Target, a DUF7344 domain-containing protein from Halomicroarcula laminariae (possibly one domain of it): MTDQAIGYGPLFSVLAHPRRRALVVLLAIAPEGSLDLATAAHVLAVLEDGSGVSTKQVRNVRTSLKRSHQAPLQTADIVEYGTSRLERGPRFGAAVRAIAHAAEKPQTQQ

Starting design, a 113-residue nanobody: EVQLVESGGGVVQPGGSLRLSCVASRISKGLLLVAWYRQTPGNQRDWLATILFGNIIGYADSVKGRFTVSRDNAKNTVYLQMNSLRPEDTALYYCRDGIYDYWGQGTLVTVSS

Computed backbone of the complex, before any changes:
């Protein structure tokens, strides 16, 4: 059996965190399919908090990308962590489709 | 607090066209993953289309060939072009940020003779 995803269920669990979804989207639009970790942290901080983010806010996001998000994303083969760069993993395409599929569900505004 | 704002709704005759717009009110960027929905009274919001940055992800079968989603990067605006409108397209139309789950207030489209 190949390593291709059979379904999207396990990916939804990992991608429930909005920061992980945002990172996947950033890698999807990155010109070479990779991002410098420091750049990813800065862009994510801006996406979350708006322009004018502090160096502390960027540093906090950078730390979380390593300490909180690396293991789930790598174990699910969505993102590969290099020394200073993030790369698309073997199941990256499935992760993008899972994010898009979650948007297809009917929603109730709270 | 971030809000999305839909605009471009109105009253049109069957066979007519409208273009809806979606912008973010407070974030200088955003709208990287946007989905359009519509809602009729007493029902859930039905998905219509999804766009990831400039790449169209998909359409609901009910609107394929009639609706087109697109993005203007310079204006950071997402559009829903609705052609060949039918009375059953009458609804409140919403855009949603699929990364952070922000919603707009909706824009009303009425298709009637």
């Amino acid at each position: 059996m190949t390593d291709q995803a059979i379904g999207y269920g396990p990916l939804f669990s990992v991608l429930a965190h909005p920061r992980r979804r945002a990172l996947v989207v950033l890698l999807a639009i990155a010109p070479e399919g990779s991002l410098d970790l420091a750049t990813a942290a800065h862009v994510l901080a801006v996406l979350e908090d708006g322009s004018g983010v502090s160096t502390k806010q960027v540093r906090n996001v950078r730390t979380s990308l390593k300490r909180s998000h690396q293991a789930p994303l790598q174990t699910a083969d969505i993102v590969e962590y290099g020394t200073s760069r993030l790369e698309r993993g073997p199941r990256f395409g499935a992760a993008v489709r899972a994010i898009a599929h979650a948007a297809e569900k009917p929603q109730t505004q709270q | 607090e971030v809000q999305l704002v839909e605009s471009g709704g109105g009253v049109v005759q069957p066979g007519g066209s409208l273009r809806l717009s979606c912008v973010a009110s407070r974030i200088s960027k955003g709208l990287l993953l946007v989905a359009w929905y519509r809602q009729t009274p007493g029902n859930q919001r039905d998905w219509l289309a999804t766009i990831l940055f400039g790449n169209i992800i998909g359409y609901a079968d009910s609107v394929k060939g009639r609706f087109t989603v697109s993005r203007d990067n310079a204006k950071n605006t997402v559009y829903l072009q609705m052609n060949s409108l039918r009375p059953e397209d009458t609804a409140l139309y919403y855009c949603r940020d699929g990364i952070y789950d922000y919603w707009g207030q909706g824009t009303l489209v009425t298709v009637s003779s």

The site is largely helical. It combines a hydrophobic surface, including target residues A22, V25, I29, L47, I99, A100 and A103, with charged residues such as R21 and E48 and a tail that includes P106, Q107 and Q109. The starting binder meets the helices mainly with its three CDR loops and the tail with its framework. Residues are numbered sequentially along each chain, not by an antibody scheme. All structures and binding changes described here are computational predictions, not observations.

The first variant carries L52F in CDR2, where the leucine rests against target V25. Placed in the starting design, which is the initial baseline, it shifts predicted binding unfavorably. No reliable pose emerges, so one can only infer that a rigid ring fits this space less well than leucine.

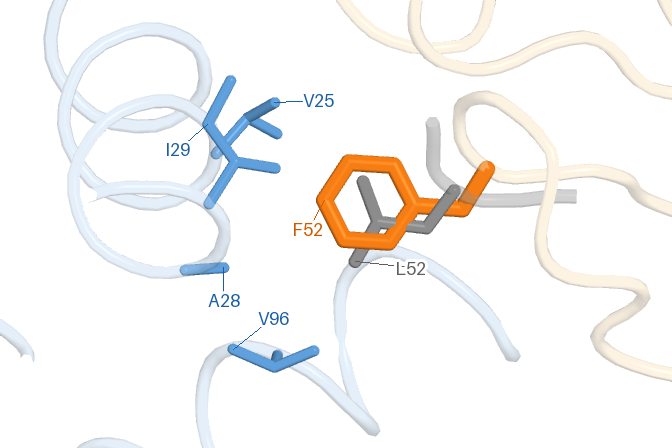
L52F beside target V25, A28, I29 and V96, with the old side chain in gray, the new one in orange and target residues in blue. The close-ups each come from a single predicted structure, whose polar contacts are dashed; the text counts only contacts that most of the models share.

Consider next L52Y with F53N, replacing the CDR2 residues that lie against target V25 and I29. The pair greatly worsens predicted binding and leaves the pose uncertain. A ring again occupies position 52, and a polar amide replaces a hydrophobic contact at 53; either could be responsible.

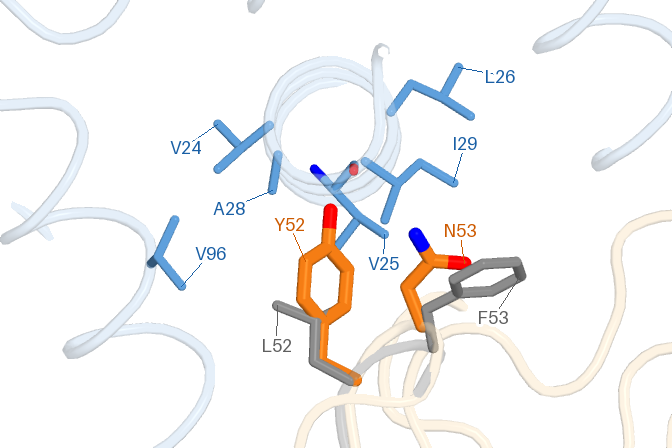
L52Y and F53N, laid onto the earlier design's pose, with target V25, A28, I29 and V96.

In CDR1, L32Y replaces another leucine that contacts target V25. After this replacement, the binder is predicted to bind far more loosely. The complex cannot be modelled with confidence, but tyrosine may be too large or too polar for this hydrophobic patch.

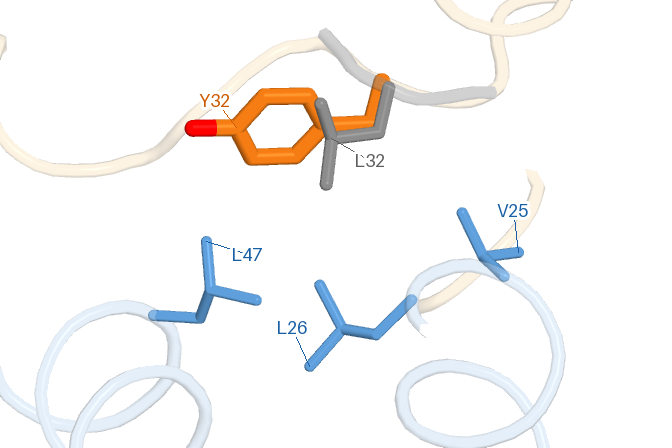
L32Y with target V25, L26 and L47.

The next variant combines I57V and I99T. Binder I57, in CDR2, touches target A100, while binder I99, in CDR3, lies against target A22 and V25 and hydrogen-bonds to R21 through its backbone. Relative to the baseline, the pair sharply lowers predicted affinity. No dependable pose results. Both replacements remove hydrophobic surface, a plausible cost that cannot be apportioned between them.

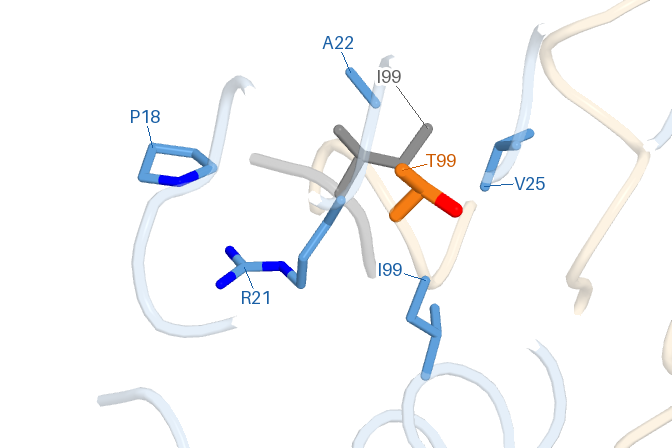
Binder I99T with target P18, R21, A22, V25 and I99.

F53G removes the CDR2 ring that covers target I29. Predicted affinity is greatly diminished versus the baseline, and the binder's placement becomes uncertain. Glycine offers no side chain to bury against I29 and may also make the loop more flexible.

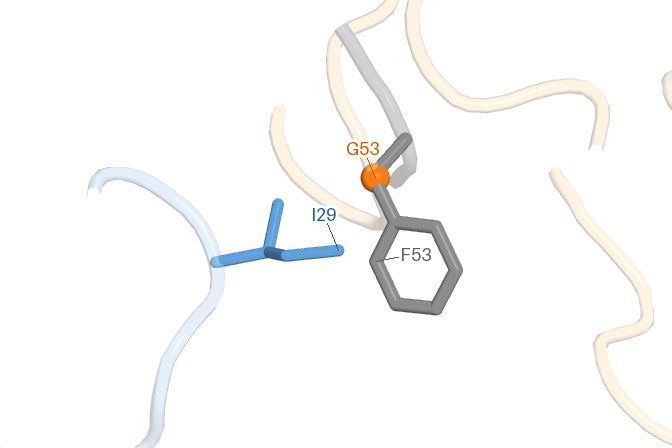
F53G with target I29.

L33A shortens the CDR1 leucine that meets target I99. This variant is expected to bind much less avidly than the baseline. Although there is no trustworthy pose to inspect, a methyl group probably cannot fill the space that leucine occupies.

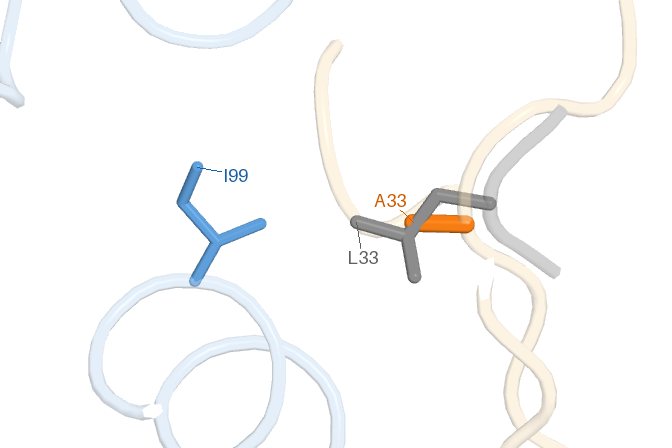
L33A with target I99.

At the end of CDR1, A35I replaces an alanine that only grazes target A103. Placed in the baseline, it shifts predicted binding very unfavorably and yields no convincing pose. The light original contact may reflect a narrow space that a branched side chain overfills.

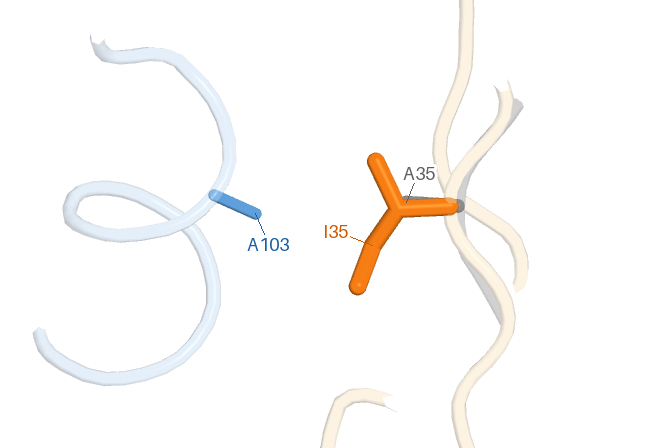
A35I with target A103.

Consider A35S, a replacement of the same alanine beside target A103. It improves predicted binding and becomes the baseline. Serine still only brushes A103; elsewhere, binder L33 gains contact with target V25, and binder I57 loses contact with A100. These changes do not clearly explain the gain, although serine's small size fits the idea of a narrow space.

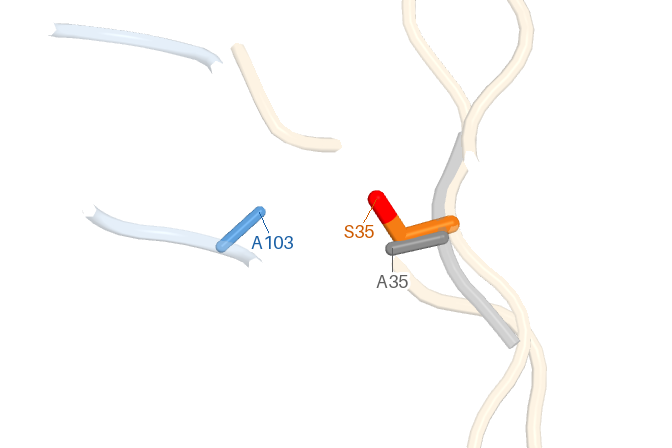
A35S with target A103.

K29Y replaces a CDR1 lysine that lies along target L47 and hydrogen-bonds to the backbone of L47 and E48. After this replacement, the binder is predicted to bind more loosely. Tyrosine makes only marginal contact with L47, while binder L32 loses a contact with L47 and binder R96 loses a hydrogen bond to target Q107. The lysine's interactions appear to be given up with little in return.

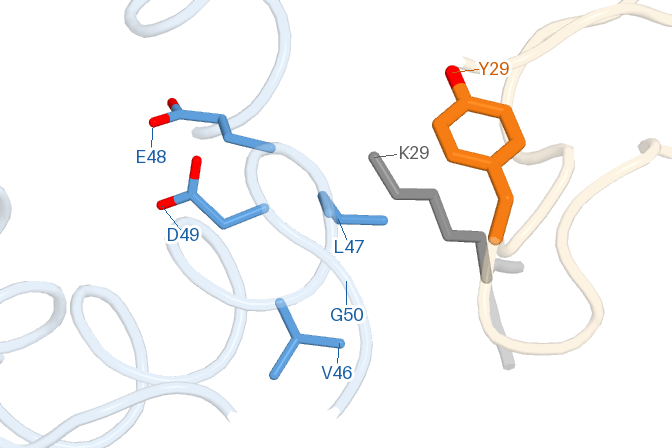
K29Y with target V46, L47, E48, D49 and G50.

K29F replaces the same lysine, with its L47 contact and two backbone partners. Relative to the baseline, it raises predicted affinity, and it is carried forward alongside A35S. Phenylalanine settles against target V43 and L47, and binder I99 gains packing against R21. Hydrophobic burial seems to outweigh the lost hydrogen bonds. Tyrosine differs only by its hydroxyl, which may keep its ring from seating in the same way.

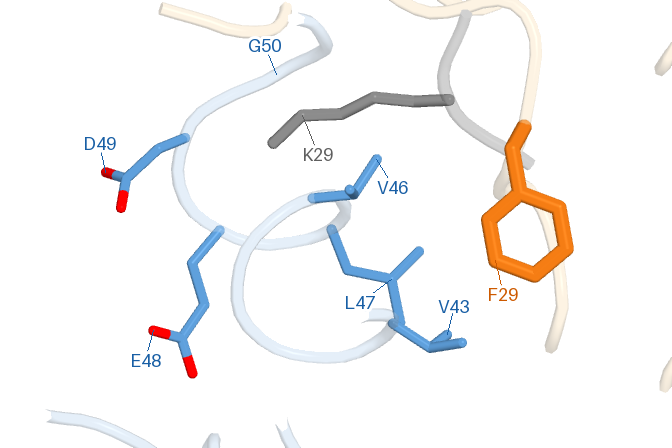
K29F with target V43, V46, L47 and E48.

In CDR3, Y100F removes the hydroxyl from a ring that touches target P18, L47 and E48. Predicted affinity is diminished versus the baseline. Phenylalanine keeps all three neighbors, so the contacts do not account for the loss. The hydroxyl may suit the partly polar surroundings near E48.

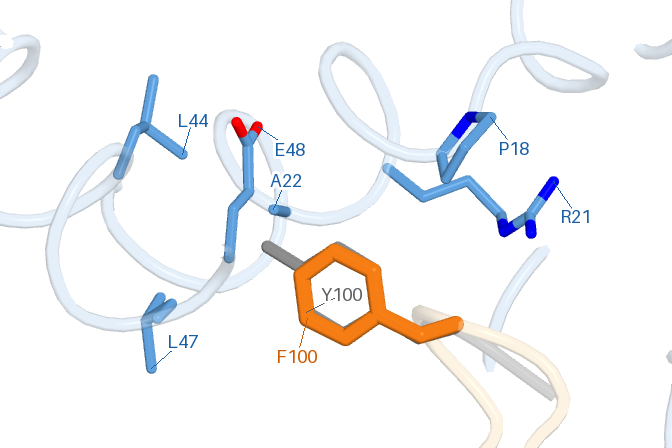
Y100F with target P18, R21, L47 and E48.

D101R reverses the charge of the CDR3 aspartate that forms a salt bridge with target R21. This variant is expected to bind less avidly than the baseline. The new arginine lies against R21, bringing two positive charges together, so repulsion probably replaces attraction.

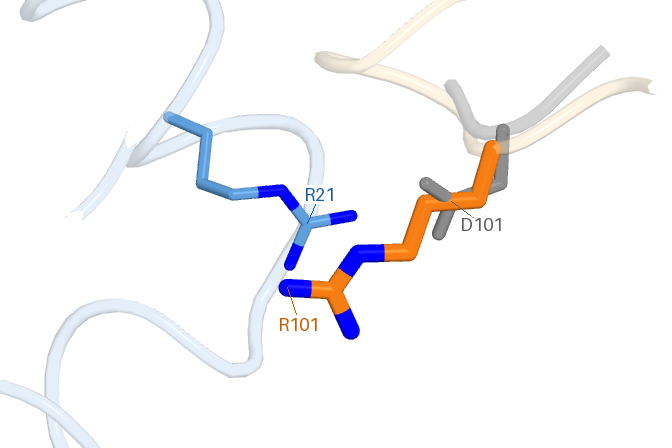
D101R with target R21.

I27R replaces a CDR1 isoleucine in slight contact with target V46 and G50. Placed in the baseline, it leaves predicted binding about where it was and is not retained. Arginine finds no consistent partner on the target, suggesting that this side chain is peripheral to the interface.

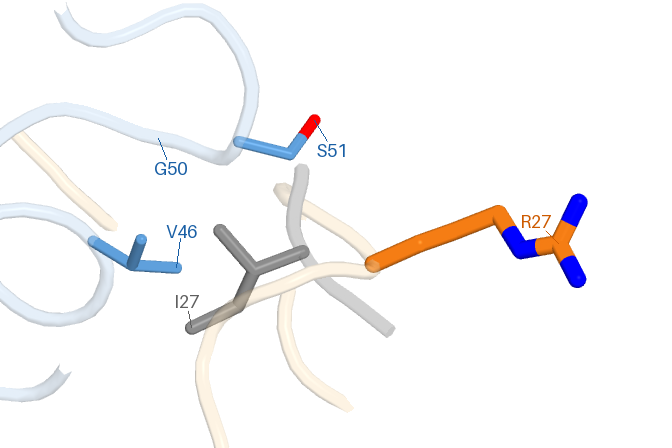
I27R with target V46, G50 and S51.

Consider S28D with G30R, both in CDR1, where the serine has no persistent target contact and the glycine just reaches L47. The pair improves predicted binding and joins the baseline. D28 lies against target G50 and S51 and hydrogen-bonds to both the backbone and the side chain of S51, whereas R30 only skims L47. A carboxylate is a good acceptor for such a loop, so these bonds may contribute, but neither replacement is tested alone.

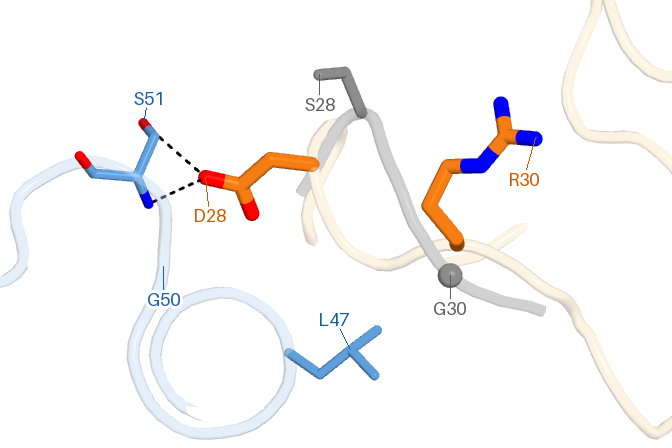
S28D and G30R with target L47, G50 and S51.

F29I and R30L together replace the ring resting on target L47 and the arginine at its edge. After these replacements, the binder is predicted to bind far more loosely. The pose shifts: binder I29 has no stable contact, and binder L30 meets target I29. Binder I27 gains contact with L47, and F53 with V25, but binder R26 loses its hydrogen bonds to the backbone of V46 and L47, and D28 loses contact with G50. The new hydrophobic contacts apparently cannot make up for the disturbed CDR1 anchorage, though the two replacements cannot be separated.

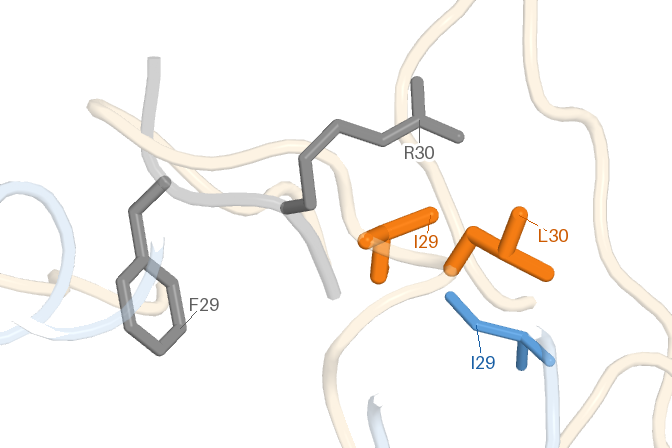
R30L and F29I with target I29, the old binder laid onto the new pose.

The next variant pairs R26N with I57Y. Binder R26, in CDR1, hydrogen-bonds to the backbone of target V46 and L47 and touches G50, while I57 again contacts A100 in the current baseline. The pair sharply lowers predicted affinity. N26 scarcely reaches G50, Y57 has no lasting target contact, and D28 loses its packing on G50. Asparagine is probably too short to reach the backbone carbonyls, and tyrosine may fit poorly beside A100; either or both could matter.

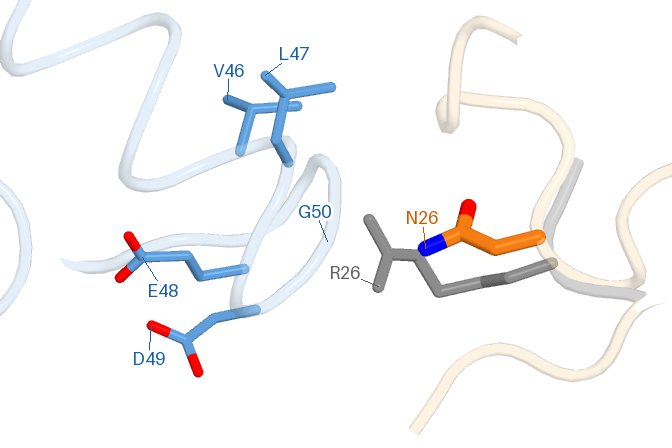
R26N with target V46, L47 and G50.

L33V shortens a CDR1 leucine that now touches target V25 and I99 only lightly. Predicted affinity is greatly diminished versus the baseline. Valine does pack against V25, but binder R96 loses its hydrogen bond to Q107. These contacts hardly explain so large a loss. Together with L33A, the result suggests that leucine's length matters, perhaps in supporting neighboring binder residues.

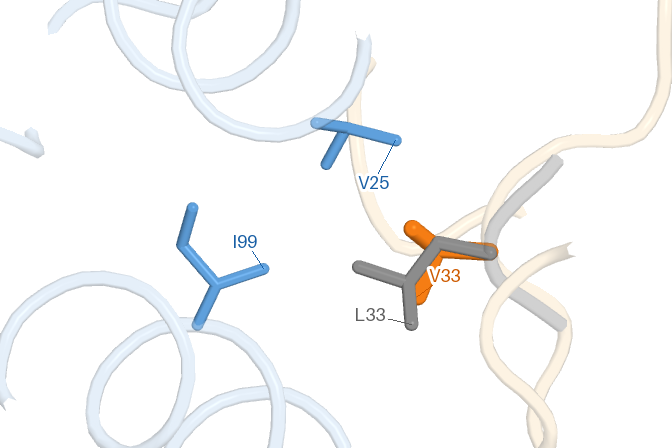
L33V with target V25 and I99.

The best design overall carries S28D, K29F, G30R and A35S. It is predicted to bind far better than the starting design, and its interface is modelled with confidence.

Final design: EVQLVESGGGVVQPGGSLRLSCVASRIDFRLLLVSWYRQTPGNQRDWLATILFGNIIGYADSVKGRFTVSRDNAKNTVYLQMNSLRPEDTALYYCRDGIYDYWGQGTLVTVSS

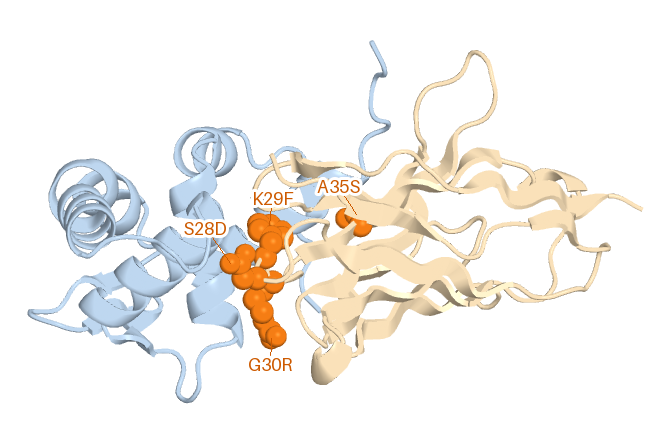
The whole final complex, with the target in pale blue, the binder in pale orange and the side chains that differ from the start as orange spheres.

Against this target, the predictions favor a closely fitted hydrophobic center bordered by specific polar contacts. Binder L32, L52, F53 and I99 cover target A22, V25 and I29, and binder I57 meets A100. Leucine is preferred at 32, 33 and 52, a large hydrophobic side chain at 53, and a small one at 35, where serine does best. Keeping isoleucine at 57 and 99 is prudent, although both are changed only in combination. Around target L47, the preferred rings are phenylalanine at binder position 29 and tyrosine at 100.

At the border, the predictions favor an acidic residue at 101 opposite target R21. They also favor retaining R26, which bonds to the backbone of V46 and L47, and D28, which bonds to S51 and enters together with R30. Binder Y37, Q44, R45, W47, R96 and W103 engage the stretch from target A103 to Q109, but their alternatives remain untested. Position 27 tolerates arginine without predicted benefit. The changes to avoid are aromatic rings in place of L32 or L52, shorter side chains at 33 or 53, bulk at 35, tyrosine at 29, loss of the hydroxyl at 100 and a positive charge facing R21.